How does a nanobody grip a surface where greasy side chains sit among charged and polar ones? This site, on a bacterial VRR-NUC domain-containing protein, poses that problem: covering its nonpolar surface also means replacing the water that neighbouring polar groups lose.

Target sequence: MLESKIEAKVTEYAKKQGLLVYKFTSPNNKGVPDRIFIYKGNVFFIEFKSARGRFSKLQKFTIEQIKNNSIAVYTVRNVQHGIRIIKNYVDREKLY

Starting nanobody: QVQLVESGGGLVQAGGSLKVSCAASGRDLSFFAMAWFRQAPGKEREFVSGINFRGSTLYADSVKGRFTISRDNTKNTVSLQMDSLKPEDTAVYYCAAIEGPPRIPTNPNEYDYWGQGTQVTVSS

Structure prediction before any mutation:
Amino acid sequence: MLESKIEAKVTEYAKKQGLLVYKFTSPNNKGVPDRIFIYKGNVFFIEFKSARGRFSKLQKFTIEQIKNNSIAVYTVRNVQHGIRIIKNYVDREKLY
Amino acid sequence: QVQLVESGGGLVQAGGSLKVSCAASGRDLSFFAMAWFRQAPGKEREFVSGINFRGSTLYADSVKGRFTISRDNTKNTVSLQMDSLKPEDTAVYYCAAIEGPPRIPTNPNEYDYWGQGTQVTVSS
Repeated sequence: MLESKIEAKVTEYAKKQGLLVYKFTSPNNKGVPDRIFIYKGNVFFIEFKSARGRFSKLQKFTIEQIKNNSIAVYTVRNVQHGIRIIKNYVDREKLY
Repeated sequence: QVQLVESGGGLVQAGGSLKVSCAASGRDLSFFAMAWFRQAPGKEREFVSGINFRGSTLYADSVKGRFTISRDNTKNTVSLQMDSLKPEDTAVYYCAAIEGPPRIPTNPNEYDYWGQGTQVTVSS
């Protein structure tokens, strides 16, 4: 499945669950993750890839910098995985 | 895609110490919560300790002060140092993981990935 189709389906699901979802861009850094997600005090990113999609050096470096600041960047290669991540944020009985 | 393998179990005398470890493969665990559960014969699987991706920890009351959970992201491992062991600590110890928010579930049904377990036996 094309990464753009994976991204669209996961984004649609997240919005239906009440997450804020925006396309994330930085004019001076093309290595930033594809989308930012915001839900009830949580901020995280998802980078969408096809099943065999590769990371550029700039993407790897940028993701590592975000990780080092304790913000999650998930790599999602299929819709089911992306939906599982969203469900793990929205299940109120799982939050402590 | 995530595989968890426990190691370090064994037989130890009461009052002794043992360290169990959980190695992950398949994916980087940087954004996972990791936990240890244990199951004694005839009992339900119970929460022991957990650690989120930000390093916050949680302990069951029965092990607080005796057990220490830690993680090593460079080795993709989580460990449980068990000190002052008692016979009632005898159980199969399971490593579990969930990808997502920076919380530590105590309910085993919330965890997506499980290891096969390692036996810890504490003799009197």

All structures and outcomes here come from computation, not from measurements of binding. Numbering runs sequentially along each chain, without an antibody scheme. Mutations are always in the nanobody, and each variant is built on and compared with the best design so far, called the reference.

## Variant 1

Tyr113 in CDR3 has no lasting contact with the target. Where does Tyr113 to Leu stand?

Prediction: About level with the reference, which stays. Leucine finds no steady partner either, probably explaining the indifference.

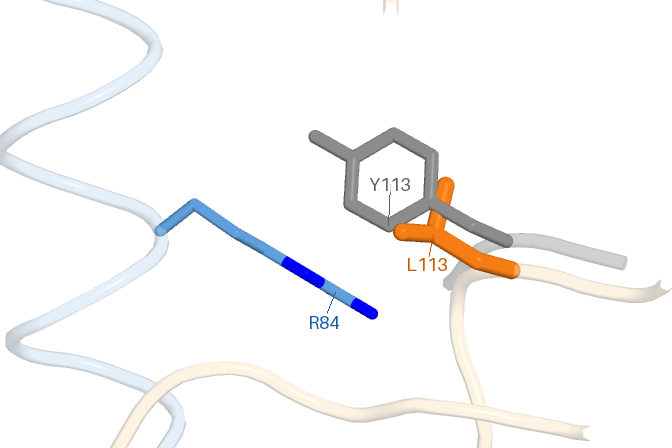
Tyr113 to Leu near target Arg84, with the old side chain gray, the new one orange and target residues blue. Here and below, any dashes link polar atoms that lie close in one sampled model; the text counts only contacts that most of the models share.

## Variant 2

Phe31 in CDR1 lies against target Lys67 and Ile71 through Tyr74. Arg54 in CDR2 hydrogen-bonds to the target's Ser70 backbone, and Arg103 in CDR3 touches its Lys94 and Leu95. How does the combination of Phe31 to Ile, Arg54 to Leu and Arg103 to Met fare?

Prediction: Far worse. No reliable pose emerges, so contacts cannot show which mutation is responsible.

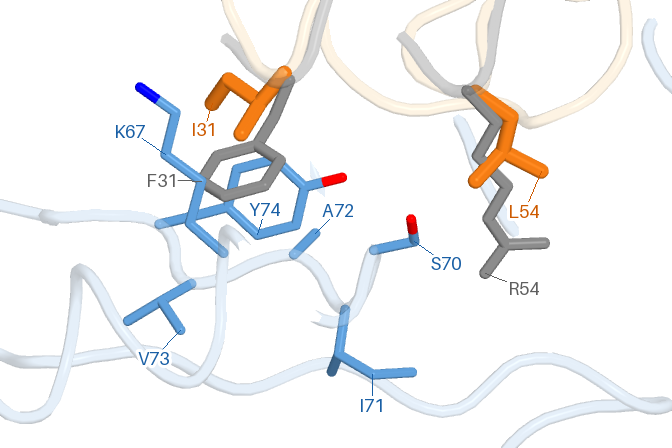
Phe31 to Ile and Arg54 to Leu, laid onto the reference pose near target Lys67, Ser70 and Tyr74.

## Variant 3

Phe31 still covers that patch, from target Lys67 to Tyr74. In which direction does Phe31 to Tyr push binding?

Prediction: Upward, making this the reference. The ring keeps most of its packing and adds a hydrogen bond to the target's Val73 backbone. The new hydroxyl probably helps by satisfying a polar group within the covered patch.

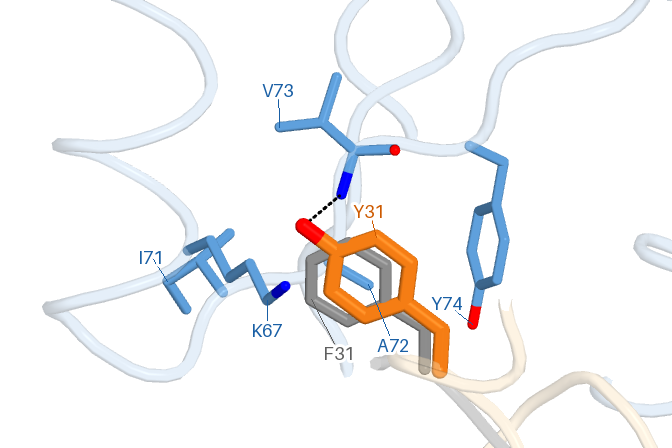
Phe31 to Tyr beside target Lys67, Ala72, Val73 and Tyr74.

## Variant 4

The backbone of Gly100 in CDR3 hydrogen-bonds to target Tyr74. Where does Gly100 to Ala stand?

Prediction: Far behind the reference. The bond disappears, and Ala100 and the binder's Pro105 meet target Arg92. The loop may need glycine's small size or unusual backbone freedom to sit against Tyr74.

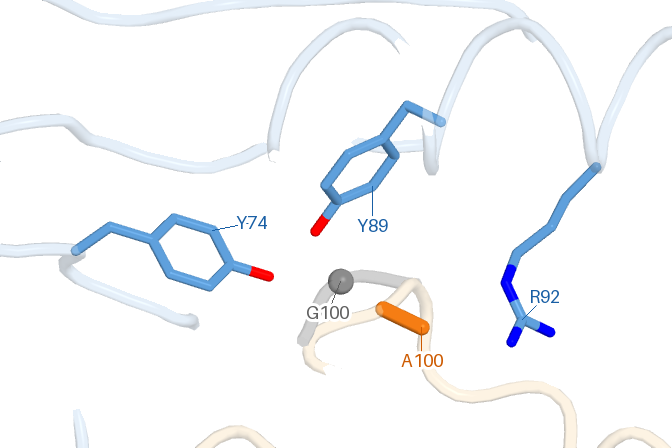
Gly100 to Ala with target Tyr74, Tyr89 and Arg92.

## Variant 5

Phe53 in CDR2 grazes target Ser70 and Ala72, Gly100 bonds to target Tyr74, and Pro102 in CDR3 brushes target Asn42. How do Phe53 to Ser, Gly100 to Lys and Pro102 to His fare together?

Prediction: Far worse, with no dependable placement. Losing glycine is a plausible cause, given the alanine result, but the other mutations may contribute.

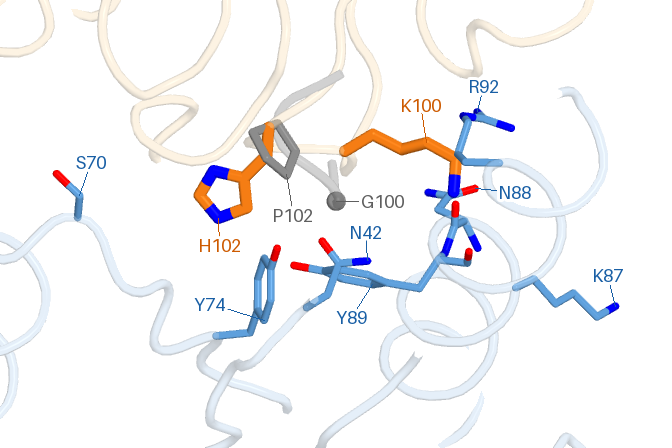
Gly100 to Lys and Pro102 to His, overlaid on the reference pose near target Asn42, Tyr74 and Tyr89.

## Variant 6

In CDR3, Pro101 rests on target Asn88, Tyr89 and Arg92, while Asp112 makes a salt bridge with target Arg84 and a hydrogen bond to Asn88. Which way do Pro101 to Gln and Asp112 to Glu push binding?

Prediction: Sharply downward. The pose is uncertain, leaving a looser loop and an overlong acid as untested explanations.

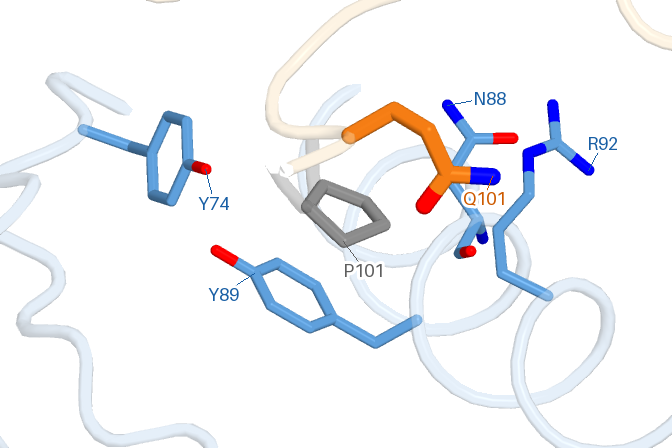
Pro101 to Gln, placed on the reference pose near target Asn88, Tyr89 and Arg92.

## Variant 7

Ser30 in CDR1 hydrogen-bonds to target Lys67. Where does Ser30 to Asp stand?

Prediction: Ahead, and it becomes the reference. Asp30 lies against Lys67 and forms a salt bridge with it. A negative carboxylate likely suits the positive lysine better than a neutral hydroxyl does.

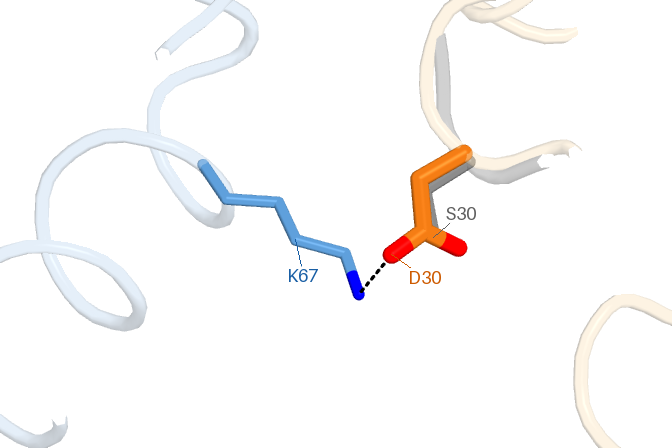
Ser30 to Asp beside target Lys67.

## Variant 8

Tyr31 bonds to the target's Val73 backbone, and Tyr113 now skims target Arg84. How does Tyr31 to Phe with Tyr113 to Asn fare?

Prediction: Worse. Phe31 keeps the packing but lacks the hydrogen bond, and Asn113 has no stable contact. Variant 3 points to the missing hydroxyl, though a cost at position 113 remains possible.

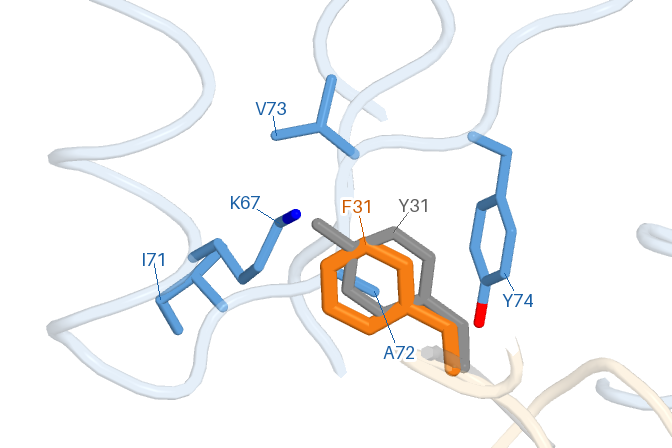
Tyr31 to Phe with target Lys67, Val73 and Tyr74.

## Variant 9

In CDR3, Ile98 leans on target Asn88, and Arg103 now only brushes target Asn88 and Asp91. Tyr31 holds its bond to target Val73. Which way do Tyr31 to Phe, Ile98 to Ser and Arg103 to Pro push binding?

Prediction: Steeply downward. Ser98 and the Pro103 backbone both hydrogen-bond to target Arg92, while the Val73 bond is lost. New contacts evidently need not mean improvement, although the blame cannot be divided here.

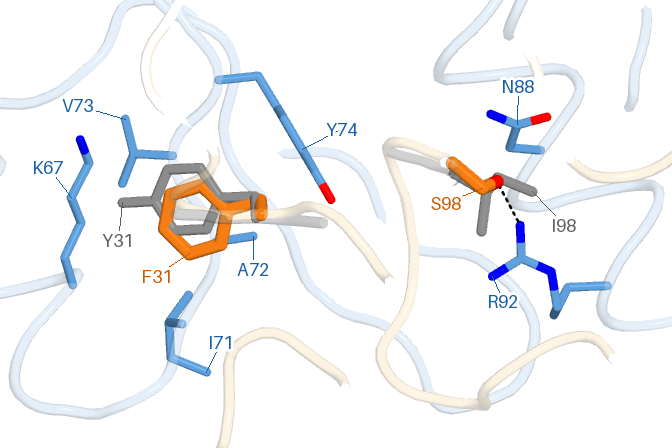
Tyr31 to Phe and Ile98 to Ser with target Val73, Asn88 and Arg92.

## Variant 10

Phe53 just reaches target Ser70 and Ala72. In CDR3, Asn109 has no steady partner and Glu110 grazes target Asp91. Where does a variant with Phe53 to Trp, Asn109 to Ser and Glu110 to Ser stand?

Prediction: Ahead, and all three mutations carry forward. Trp53 settles onto target Ser70, Ile71 and Ala72, while neither serine makes lasting contact. The larger ring may cover more surface, and removing an acid near Asp91 may ease repulsion, but neither is tested alone.

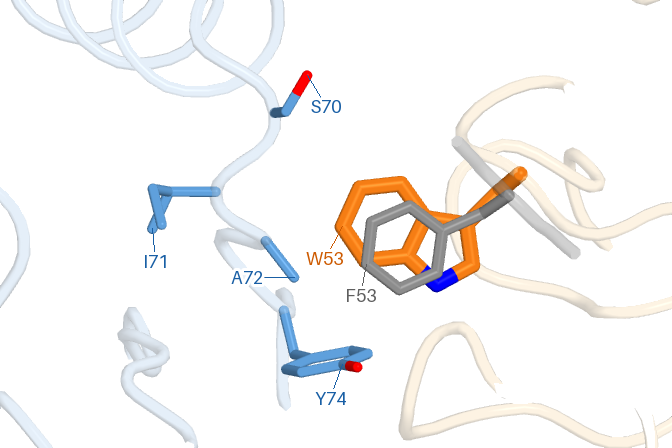
Phe53 to Trp beside target Ser70, Ile71 and Ala72.

## Variant 11

Arg103 now lies against target Arg92, bringing positive charges together. How does Arg103 to Asp fare?

Prediction: About equally, so the reference keeps arginine. Asp103 touches Arg92 and forms a salt bridge with it. The contacts do not explain why trading repulsion for attraction brings no clear gain.

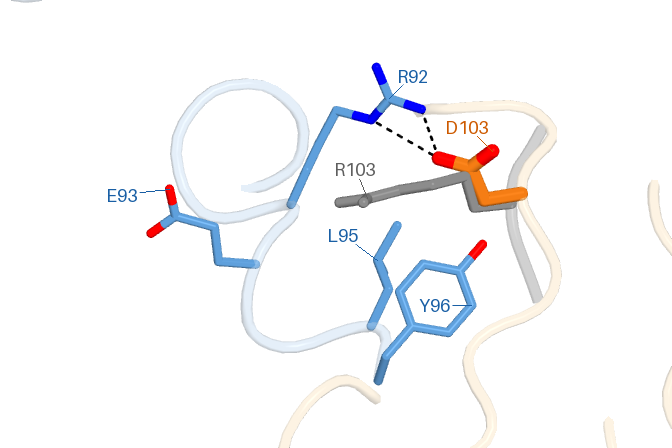
Arg103 to Asp near target Arg92 and Leu95.

## Variant 12

Ile98 still rests on target Asn88, and Arg103 on target Arg92. In which direction do Ile98 to Arg and Arg103 to Asp push binding?

Prediction: Upward, and both join the reference. Arg98 keeps the Asn88 packing and hydrogen-bonds to that residue's backbone. Asp103 pairs with Arg92 and touches target Leu95. The binder's Thr106 and Asn107 gain backbone-to-backbone bonds with Leu95, and Asn107 also bonds to the target's Lys94 backbone.

Since Asp103 alone changes little, Arg98 appears to make the difference, perhaps in cooperation with it. Arginine offers both a nonpolar stem for packing and a polar tip for bonding.

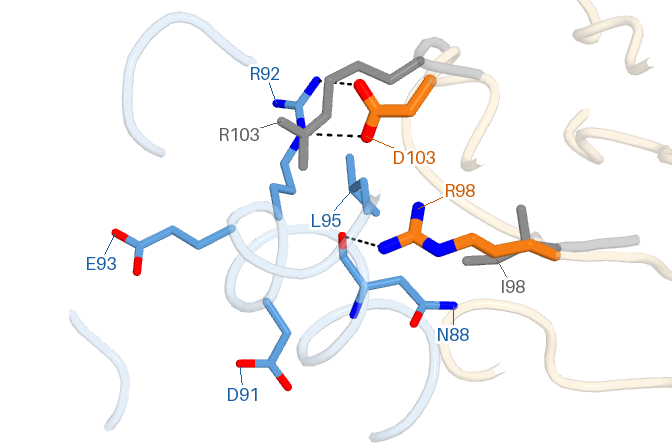
Ile98 to Arg and Arg103 to Asp with target Asn88, Arg92 and Leu95.

## Variant 13

Glu99 in CDR3 fits against target Tyr74, His81 and Ile85, hydrogen-bonding to His81 and, through its backbone, to target Asn88. Tyr31 covers the target's Val73 patch, and Thr106 meets its Leu95 and Tyr96. Where do Tyr31 to Arg, Glu99 to Tyr and Thr106 to Ser leave the design?

Prediction: Far behind the reference. With three contact points altered and no trustworthy pose, the cause is unresolved.

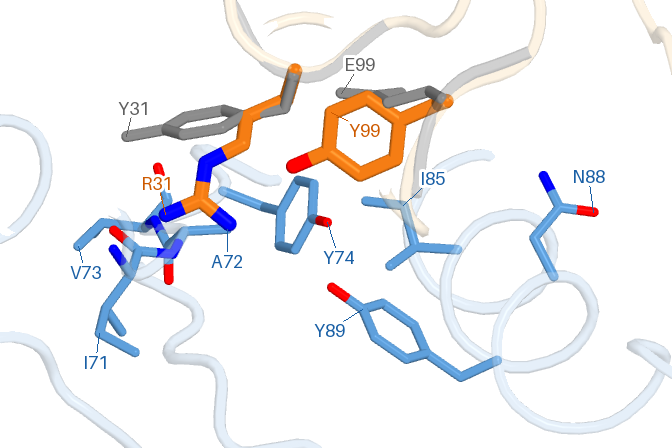
Tyr31 to Arg and Glu99 to Tyr, superimposed on the reference pose near target Val73, Tyr74 and Ile85.

## Variant 14

Arg98 lies along target Asn88 and bonds to its backbone. How does Arg98 to Thr fare?

Prediction: Worse. Thr98 bonds to target Arg92 instead, and the binder's Pro105 and Thr106 lose their hold on the target's tail at Leu95 and Tyr96. This suggests that arginine helps position the rest of CDR3.

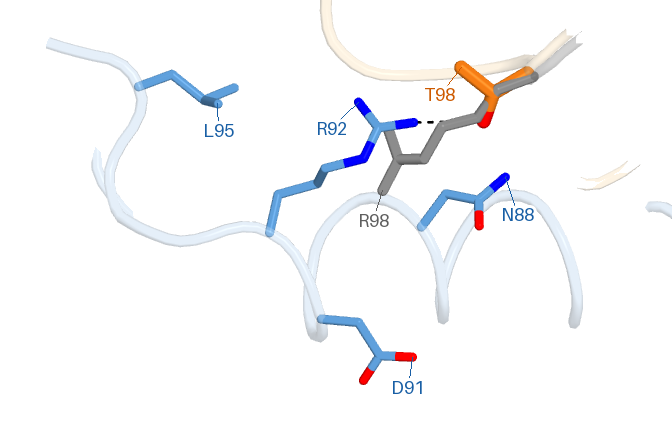
Arg98 to Thr with target Asn88, Arg92 and Leu95.

## Variant 15

Arg54 bonds to target Ser70, Glu99 bonds to target His81 and Asn88, and Pro105 touches target Leu95. Which way do Arg54 to Ser, Glu99 to Pro and Pro105 to Ile push binding?

Prediction: Strongly downward, without a convincing pose. Moving prolines in and out could reshape CDR3, but no single mutation can be blamed.

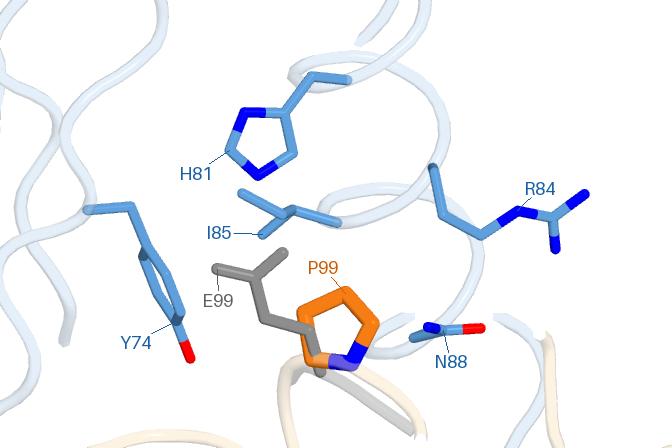
Glu99 to Pro, laid onto the reference pose near target Tyr74, His81 and Asn88.

## Variant 16

Glu99 spans target Tyr74, His81 and Ile85. Where does Glu99 to Asp stand?

Prediction: Far behind the reference. Asp99 keeps the hydrogen bonds to target His81 and Asn88 but trades the original packing for contact with target Arg84. The charge is unchanged, so glutamate's extra methylene probably supplies the reach to bond and pack at once.

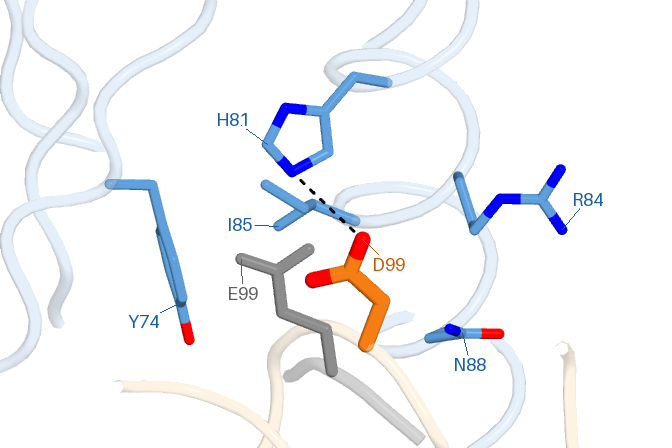
Glu99 to Asp among target Tyr74, His81, Arg84 and Ile85.

## Variant 17

Pro101 sits against target Asn88, Tyr89 and Arg92. How does Pro101 to Met fare?

Prediction: Worse. Methionine keeps Tyr89 and Arg92 and reaches target Asn42, but leaves Asn88. A flexible chain may brace the loop less well than proline's ring.

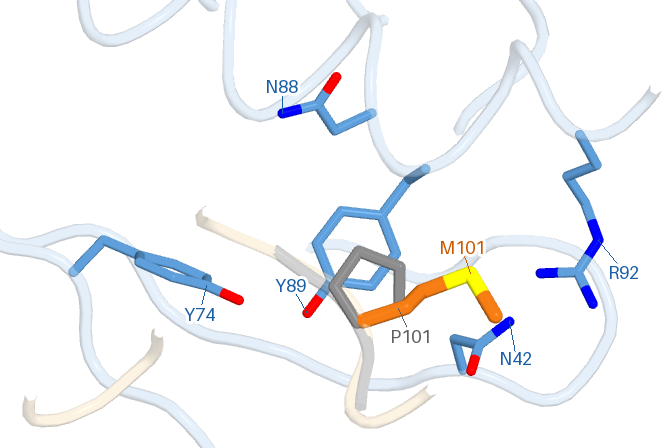
Pro101 to Met with target Asn42, Asn88, Tyr89 and Arg92.

## What the predictions favor

Variant 12 is the best design overall, predicted to bind far better than the start. It carries Ser30 to Asp, Phe31 to Tyr, Phe53 to Trp, Ile98 to Arg, Arg103 to Asp, Asn109 to Ser and Glu110 to Ser.

Final nanobody: QVQLVESGGGLVQAGGSLKVSCAASGRDLDYFAMAWFRQAPGKEREFVSGINWRGSTLYADSVKGRFTISRDNTKNTVSLQMDSLKPEDTAVYYCAAREGPPDIPTNPSSYDYWGQGTQVTVSS

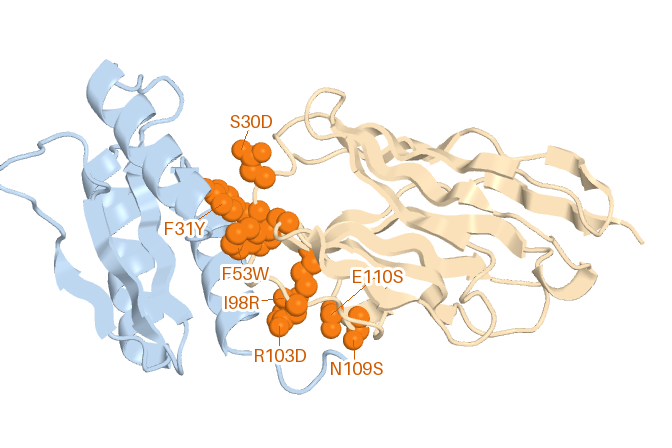
The final complex, with the target pale blue, the binder pale orange and side chains that differ from the start as orange spheres.

In CDR1, the predictions favor an acid at position 30 facing target Lys67, and a tyrosine at 31 that both packs and bonds to the target's Val73 backbone. In CDR2, Trp53 and Arg54 cover the region around target Ser70, though neither is tested alone.

In CDR3, they favor a long Arg98 against target Asn88, followed by Glu99 for reach, Gly100 for room and Pro101 for rigidity. Asp103 and Asp112 pair with target Arg92 and Arg84, while the backbone at positions 106 and 107 holds target Leu95.

The predictions argue against removing the hydroxyl at 31, shortening the side chains at 98 or 99, adding one at 100 or replacing the proline ring at 101. Matching charge can help on this target, but the modelled interface also needs side chains of suitable length and a CDR3 that keeps its shape.